Side-chain substitutions in a nanobody against Chitinivorax ferredoxin

The site on ferredoxin from Chitinivorax posed a problem of mixed chemistry. A short helix presented leucines among acidic and basic side chains, while the neighbouring strand and loops offered hydroxyls and backbone groups. A binder had to cover the nonpolar surface without leaving the polar groups buried and unpaired.

Target sequence: MPSITFSSSTMPNEVTLEYVPDGSTTVLDLARLESLPIYWHCGLGTCGTCAARVTVLSGVERGMGNKERNVLIRFDKPAEVRPGDANWRLLCGYLLTGETLRVEW

Starting nanobody (VHH): QVQLQESGGGLVEAGGSLRLSCLGSGLTSSINLMGWFRQAPGKEREFVASIASKGDVTNYADSVKGRFTISRDNAKNTVYLQMSSLKPEDTAVYYCAGRAEPFTVVWGQGTQVTVSS

A model of the two together, with the target as the first chain:
């Protein structure tokens, strides 16, 4: 069963949520539905405040498109994908496709 | 099999009010959270509001705080979004969503809300 572990200094404990992949729900959608205190302002994927560090613990490390890269660079975040590392990603565009993830902010 | 159906969308003047409803069929009391999301043309889907199964915890996007109220009626298996002080920026398709066993997110088909100036 794929899962996502959410961790932040704004939470007393980590939260691990199992999920069934559907290819259309994003990490941000799930976090907001579960009322996690994840930072975000615009909901448009342009302001960079839905950015978080994502580690793929199991599954395929996905690449980064130009739109996501440009937003991360604009807000002075690394926009490289190094497999196995905690990489900065925009959660509002990160689809739930069956990977087991750790998400930190 | 769990299904969600939105209703109550339409055309409304800026400053006006509208109430959206989300009716669940096949839902059990084991659904922990229900929420509303919206998507305007050419934009990413954004969170609007959520409510816990007991109705004791609510959460709102900053853009709607003070204007929108989420509530639920467990006897009718229905979640509501009361929208007031509507702005043209609130124009979007509004989706109901929920977590169902086994850990699936279920989405409704959406209802259009159009706020005219």
């Amino acid at each position: 069963m794929p899962s996502i572990t959410f961790s932040s200094s704004t939470m007393p404990n980590e939260v691990t949520l199992e999920y069934v992949p559907d290819g259309s729900t994003t990490v941000l959608d799930l976090a907001r539905l579960e009322s996690l205190p994840i930072y975000w302002h615009c909901g448009l994927g342009t302001c960079g405040t839905c950015a978080a560090r994502v580690t793929v613990l199991s599954g395929v490390e996905r690449g980064m498109g130009n739109k996501e890269r440009n937003v991360l660079i604009r807000f002075d975040k690394p926009a490289e994908v190094r497999p196995g590392d905690a990489n900065w990603r925009l959660l509002c565009g990160y689809l739930l496709t069956g990977e087991t993830l750790r998400v930190e902010w | 099999q769990v299904q969600l159906q939105e209703s109550g969308g339409g055309l409304v003047e800026a400053g006006g009010s509208l109430r959206l409803s989300c009716l669940g069929s096949g839902l059990t009391s084991s659904i922990n959270l229900m929420g509303w999301f919206r998507q305007a043309p050419g934009k990413e889907r954004e969170f609007v509001a959520s409510i816990a199964s007991k109705g004791d915890v609510t959460n709102y996007a900053d853009s709607v705080k003070g204007r929108f109220t989420i509530s639920r009626d467990n006897a009718k298996n229905t979640v509501y979004l009361q929208m007031s002080s509507l702005k043209p920026e609130d124009t979007a398709v509004y989706y109901c969503a929920g977590r169902a066993e086994p850990f699936t997110v279920v989405w409704g088909q959406g209802t259009q809300v159009t706020v005219s100036s």

All structures and binding effects described here were predicted by computation, and none was measured. Residues are numbered sequentially along each chain, not by an antibody scheme.

Initially, binder Leu33 (CDR1), Phe37 (framework) and Arg99 (CDR3) gathered around the target's own Leu33, while framework Arg45 paired with target Asp29. Each step modified the reference, meaning the best design so far, beginning with this nanobody. All substitutions were in the binder.

Step 1. Leu33→Trp + Arg99→Gln was expected to hurt binding greatly. No reliable complex was predicted. Binder Leu33 had rested on target Leu33 and Glu34, and Arg99 had formed a salt bridge with target Glu34 and a hydrogen bond to the Glu18 backbone. Added bulk, lost charge or both could have been responsible.

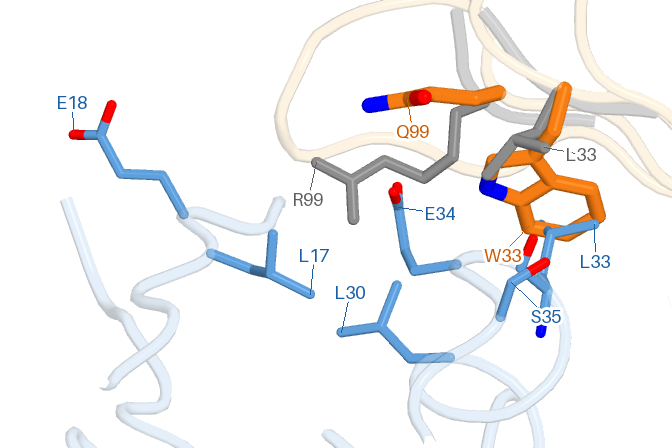
Leu33→Trp + Arg99→Gln overlaid on the earlier pose near target Glu18, Leu33 and Glu34, with old side chains gray, new ones orange and target residues blue. Each close-up shows one of several predicted models, with close polar atoms joined by dashes; a bond that most other predictions lack is treated as absent in the text.

Step 2. Leu33→Ile + Phe103→Gln was expected to help, and became the reference. Ile33 still lay against target Leu33. In CDR3, Gln103 gave up the ring's contacts with target Met1 and Tyr19, but kept the Glu18 contact and the main-chain hydrogen bond to Val20. Framework contacts with target Trp40 and Leu44 also lapsed, so the contacts did not explain the gain.

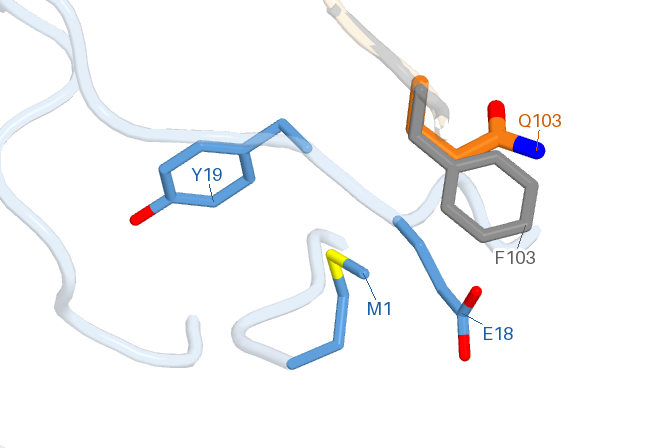
Phe103→Gln beside target Met1, Glu18 and Tyr19.

Step 3. Met34→Trp + Asn59→Asp was carried forward, as it was expected to help. In CDR2, Asp59 preserved the hydrogen bond to target Ser35 and added a salt bridge to Arg32, supplying a complementary charge in nearly the same volume. Trp34 in CDR1, like methionine, only grazed target Leu33, while binder Thr104 gained contact with target Val20. The salt bridge was a plausible contributor, but neither substitution was tested alone.

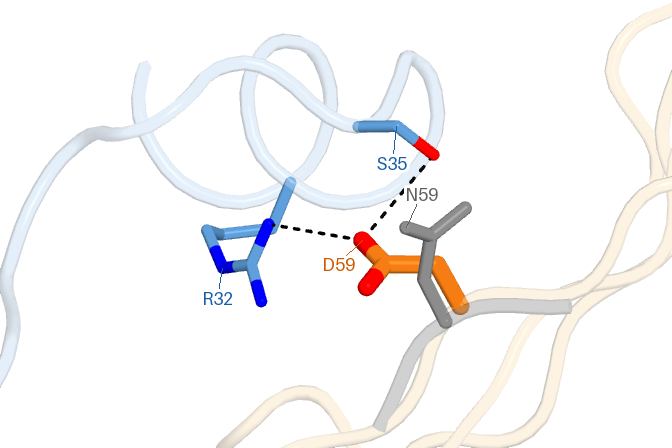
Asn59→Asp beside target Arg32 and Ser35.

Step 4. Ile33→Pro + Ser50→Leu was expected to hurt severely, and gave no dependable binding orientation. Ile33 had covered target Leu33 and Glu34, with Ser50 (CDR2) at the edge of target Leu33 and Ser35. Proline may have distorted CDR1, or leucine may have crowded the end of the helix.

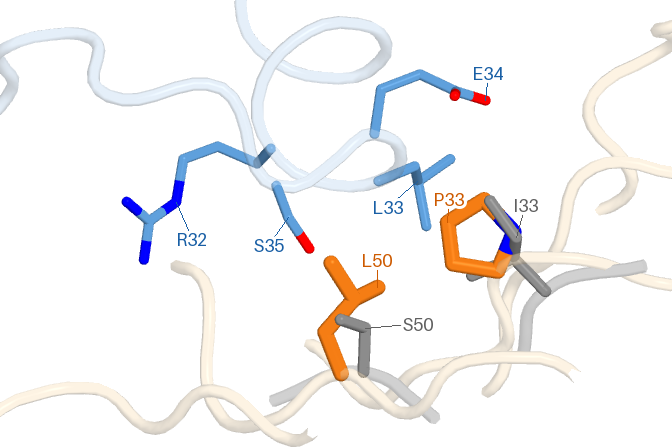
Ile33→Pro + Ser50→Leu near target Arg32, Leu33, Glu34 and Ser35.

Step 5. Ile33→His + Asp59→Ser was expected to hurt markedly. His33 kept both helix contacts and added a hydrogen bond to target Glu34. Ser59 exchanged the salt bridge with target Arg32 for a hydrogen bond and lost Ser35. The new bonds apparently did not offset the lost interactions or a more polar group against target Leu33.

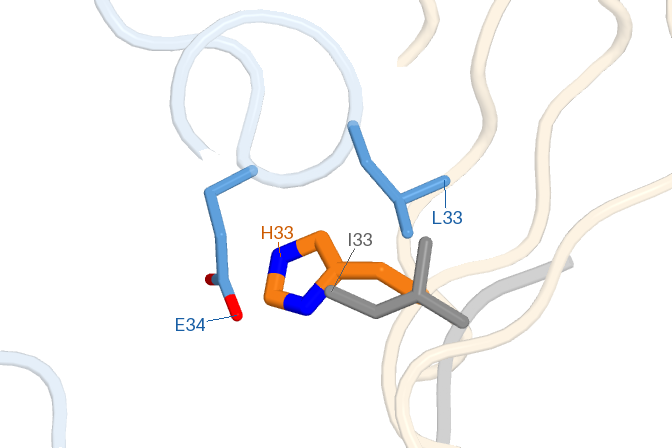
Ile33→His beside target Leu33 and Glu34.

Step 6. With Gly35→Glu + Asp59→Glu, binding was expected to be badly hurt. The nanobody could not be placed with confidence. Gly35 (CDR1) had sat just off target Leu33, so glutamate probably forced bulk and charge against a nonpolar surface. The longer acid at 59 may also have fitted target Arg32 and Ser35 less well.

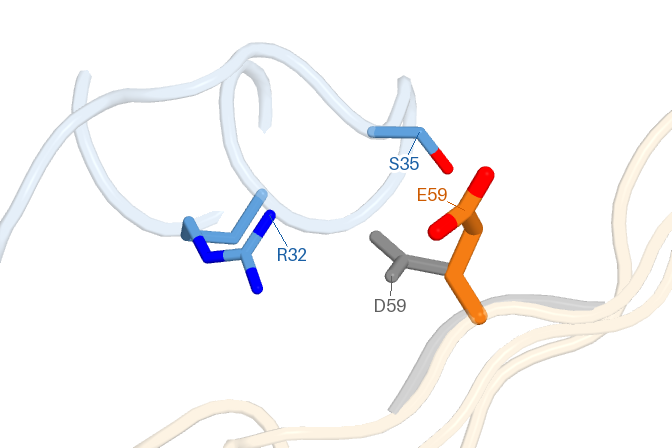
Asp59→Glu overlaid on the earlier pose near target Arg32 and Ser35.

Step 7. Gly35→Pro + Thr104→Val was expected to hurt greatly, and no credible complex emerged. Valine resembles in shape the CDR3 threonine that had touched target Val20. The rigid proline near target Leu33 was therefore the likelier cause, although it was not isolated.

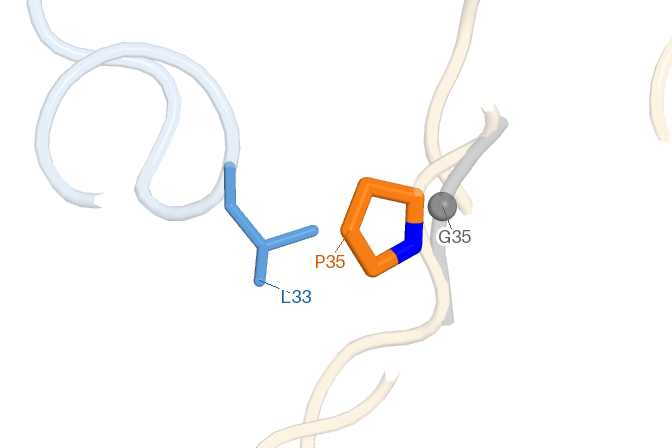
Gly35→Pro overlaid on the earlier pose near target Leu33.

Step 8. Trp34→Met + Gln103→Phe, which restored two starting residues, was expected to hurt substantially. Phe103 regained target Met1, Met34 remained marginal to target Leu33, and binder Thr104 lost target Val20. These small shifts did not account for so large a setback.

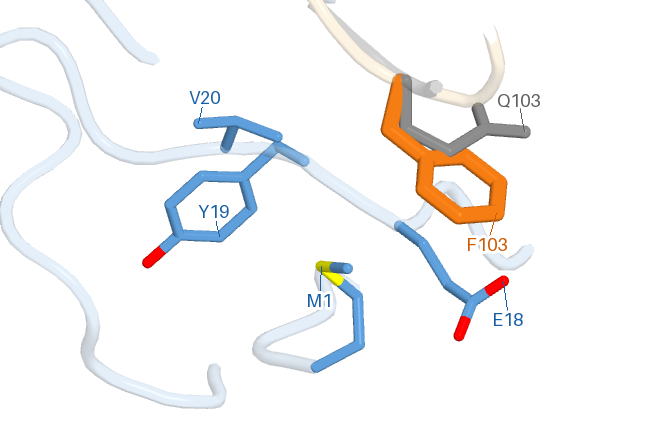
Gln103→Phe among target Met1, Glu18, Tyr19 and Val20.

Step 9. Gly35→Glu + Asp59→Ser was expected to hurt severely, leaving no reliable orientation. Serine removed the charge facing target Arg32, but had still allowed a defined complex in step 5. This pointed to Glu35, next to target Leu33, as the more disruptive change.

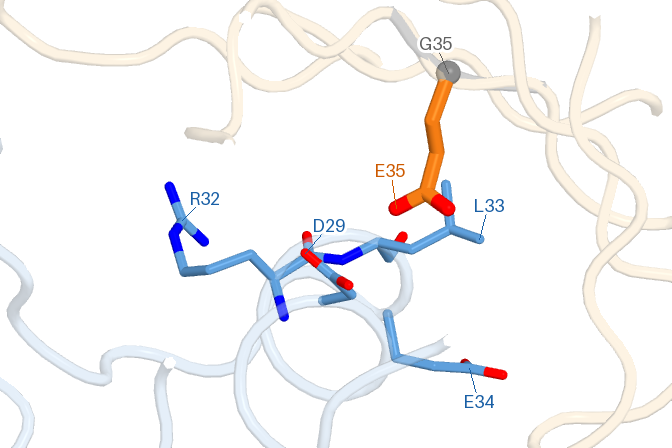
Gly35→Glu overlaid on the earlier pose near target Asp29, Arg32, Leu33 and Glu34.

Step 10. Together, Ile33→Trp + Arg99→Lys were expected to hurt greatly. Placement on the target was uncertain. Lysine kept the charge that had paired with target Glu34, but lacks arginine's reach and flat hydrogen-bonding head. Tryptophan, shared with step 1, may also have been too large to lie against target Leu33.

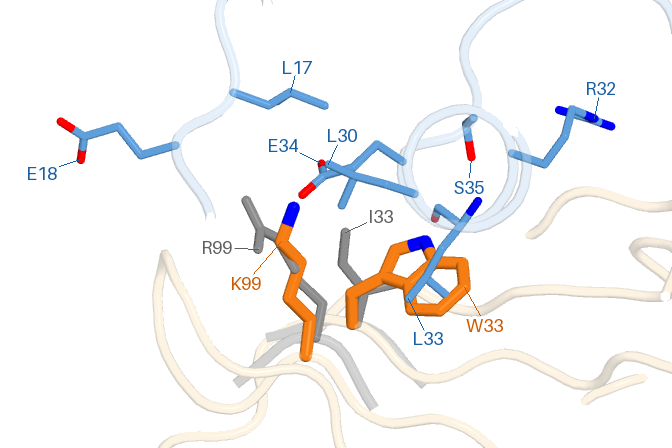
Ile33→Trp + Arg99→Lys overlaid on the earlier pose near target Glu18, Leu30, Leu33 and Glu34.

Step 11. Gly35→Asp + Asp59→Asn was expected to hurt badly, and yielded no trustworthy complex. Asparagine could not form the salt bridge to target Arg32, yet earlier designs had docked with it. An acid beside target Leu33 was again the stronger suspect.

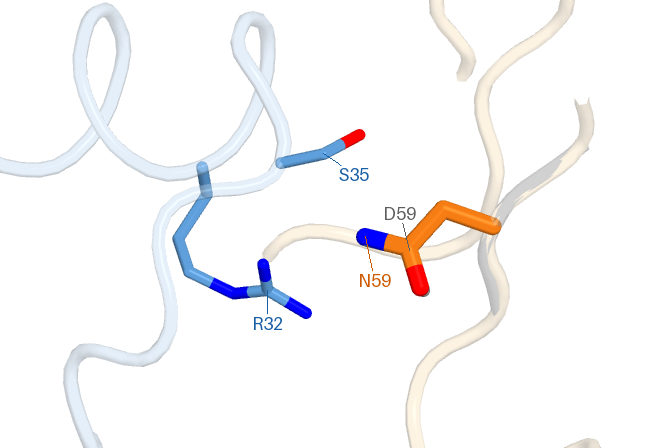
Asp59→Asn overlaid on the earlier pose near target Arg32 and Ser35.

Step 12. Ser50→Asp + Pro102→Arg was expected to hurt markedly. The original residues had made only glancing contacts, as did Asp50 with target Arg32 and Arg102 (CDR3) with target Glu18. The nanobody shifted, however, parting its Arg99 from target Leu33 and its Thr104 from target Val20. Poorly paired charges or a loosened CDR3 could have caused this.

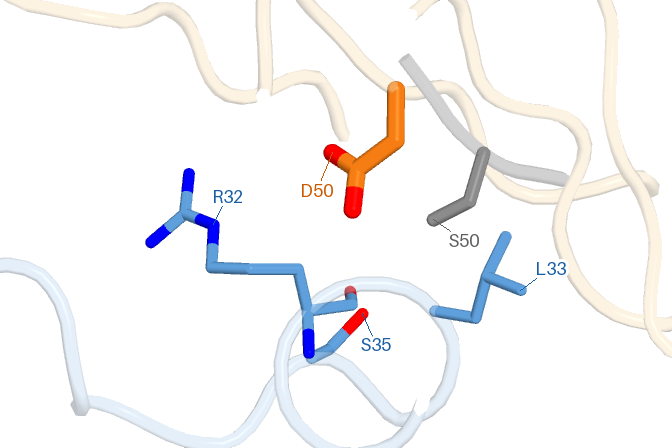
Ser50→Asp near target Arg32, Leu33 and Ser35.

Step 13. Asp59→Glu + Pro102→Leu was expected to hurt. Glu59 held the hydrogen bond to target Ser35 but lost the Arg32 salt bridge, and Leu102 only brushed target Val20. This suggested that length mattered alongside charge at 59, although removing the proline may have contributed.

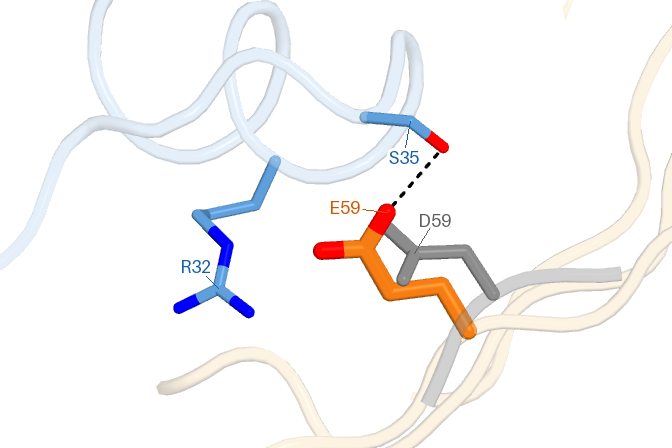
Asp59→Glu beside target Arg32 and Ser35.

Step 14. Ser50→Asn + Thr104→Arg was expected to help, and replaced the reference. Where serine had scarcely reached, Asn50 formed hydrogen bonds to target Ser35 and the Leu33 backbone, so a neutral amide seemed to suit the helix end. Arg104 stayed against target Val20, and framework Glu44 gained a salt bridge to target Lys67. Either substitution could have supplied the benefit.

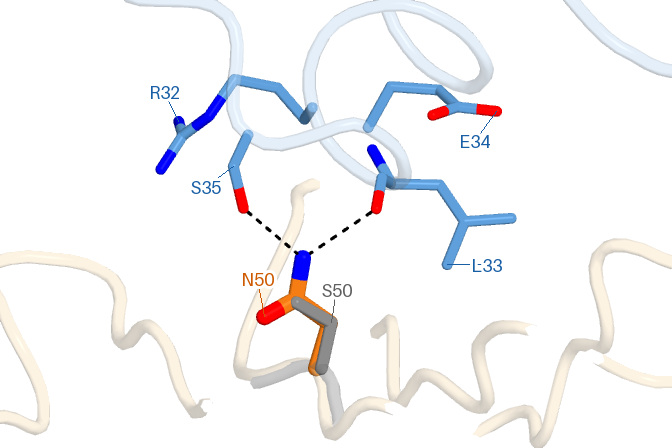
Ser50→Asn beside target Arg32, Leu33, Glu34 and Ser35.

Step 15. Gly35→Leu + Asp59→Ser was expected to hurt severely, and no convincing complex was found. In this reference, Asp59 had retained just its hydrogen bond to target Ser35. That even a nonpolar residue at 35 fared badly beside target Leu33 suggested a lack of room, or a backbone that needed glycine.

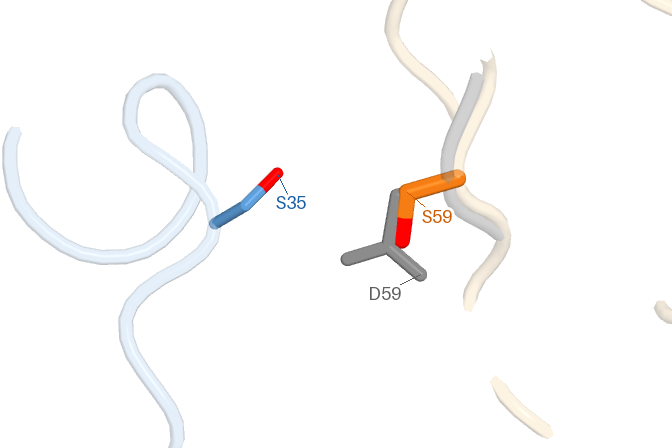
Asp59→Ser overlaid on the earlier pose near target Ser35.

Step 16. Trp34→Met + Ser53→Leu was expected to hurt. Before and after, position 34 only skimmed target Leu33, and position 53 (CDR2) had no persistent partner. Nevertheless, binder Ile33, Glu44 and Val105 lost their respective contacts with target Glu34, Lys67 and Leu33. Read with step 8, this hinted that Trp34 supported the binding surface indirectly.

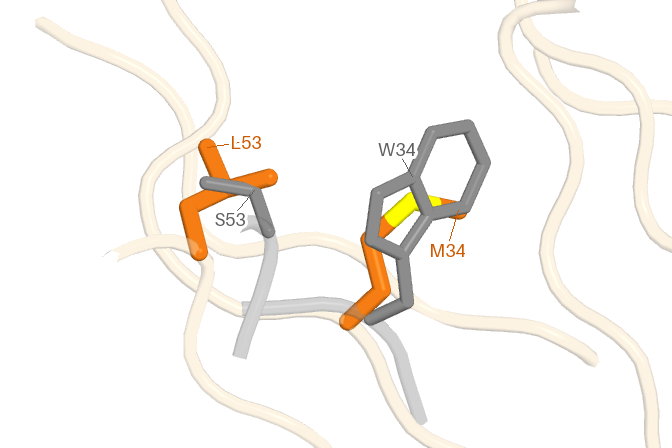
Trp34→Met + Ser53→Leu, with no target residue near enough to be drawn.

Step 17. Ile33→Tyr + Asn50→Gln was expected to hurt greatly, and left the orientation unresolved. Tyrosine put another ring where isoleucine had met target Leu33 and Glu34. Glutamine may have been too long to reproduce the hydrogen bonds of Asn50 at the helix end.

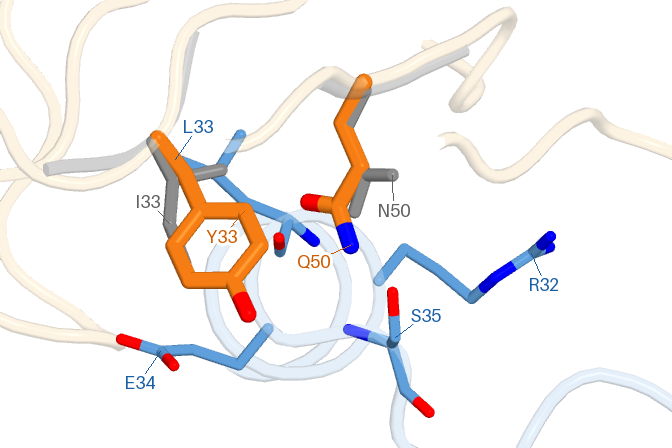
Ile33→Tyr + Asn50→Gln overlaid on the earlier pose near target Arg32, Leu33, Glu34 and Ser35.

The best design came from step 14 and carried Leu33→Ile + Met34→Trp + Ser50→Asn + Asn59→Asp + Phe103→Gln + Thr104→Arg. Its interface was modelled with confidence, and it was predicted to be far better than the starting nanobody.

Final sequence: QVQLQESGGGLVEAGGSLRLSCLGSGLTSSINIWGWFRQAPGKEREFVANIASKGDVTDYADSVKGRFTISRDNAKNTVYLQMSSLKPEDTAVYYCAGRAEPQRVVWGQGTQVTVSS

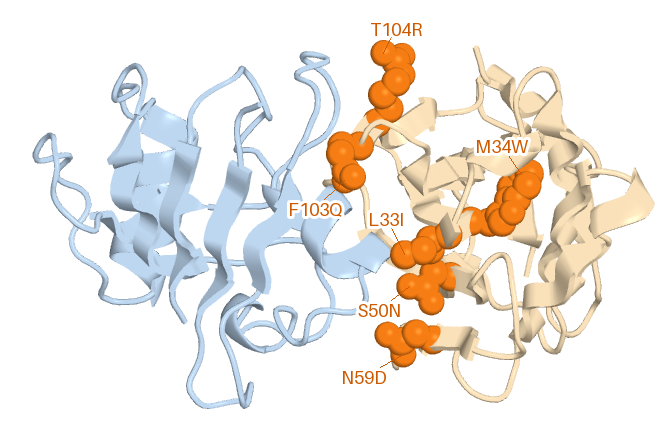
The final complex, with the target pale blue, the binder pale orange and side chains that differ from the start as orange spheres.

The predictions favored a close nonpolar fit around target Leu33, with an aliphatic residue at binder position 33, glycine at 35, and Phe37 and Val105 alongside. Polar partners surrounded this centre: Arg99 for target Glu34 and the Glu18 backbone, a short amide at 50 for the helix end, and a short acid at 59 for target Ser35 and, in some models, Arg32. Framework Glu44, Arg45 and Trp107, never varied, engaged target Lys67, Asp29 and Thr25 respectively. The favored design also held Trp34, and met target Val20 through the Gln103 backbone and Arg104. Because substitutions came in pairs, individual preferences remained inferences. Within that limit, the predictions disfavored replacing Gly35 or Arg99, placing an aromatic ring or proline at 33, using leucine, aspartate or glutamine at 50, and lengthening or neutralizing Asp59.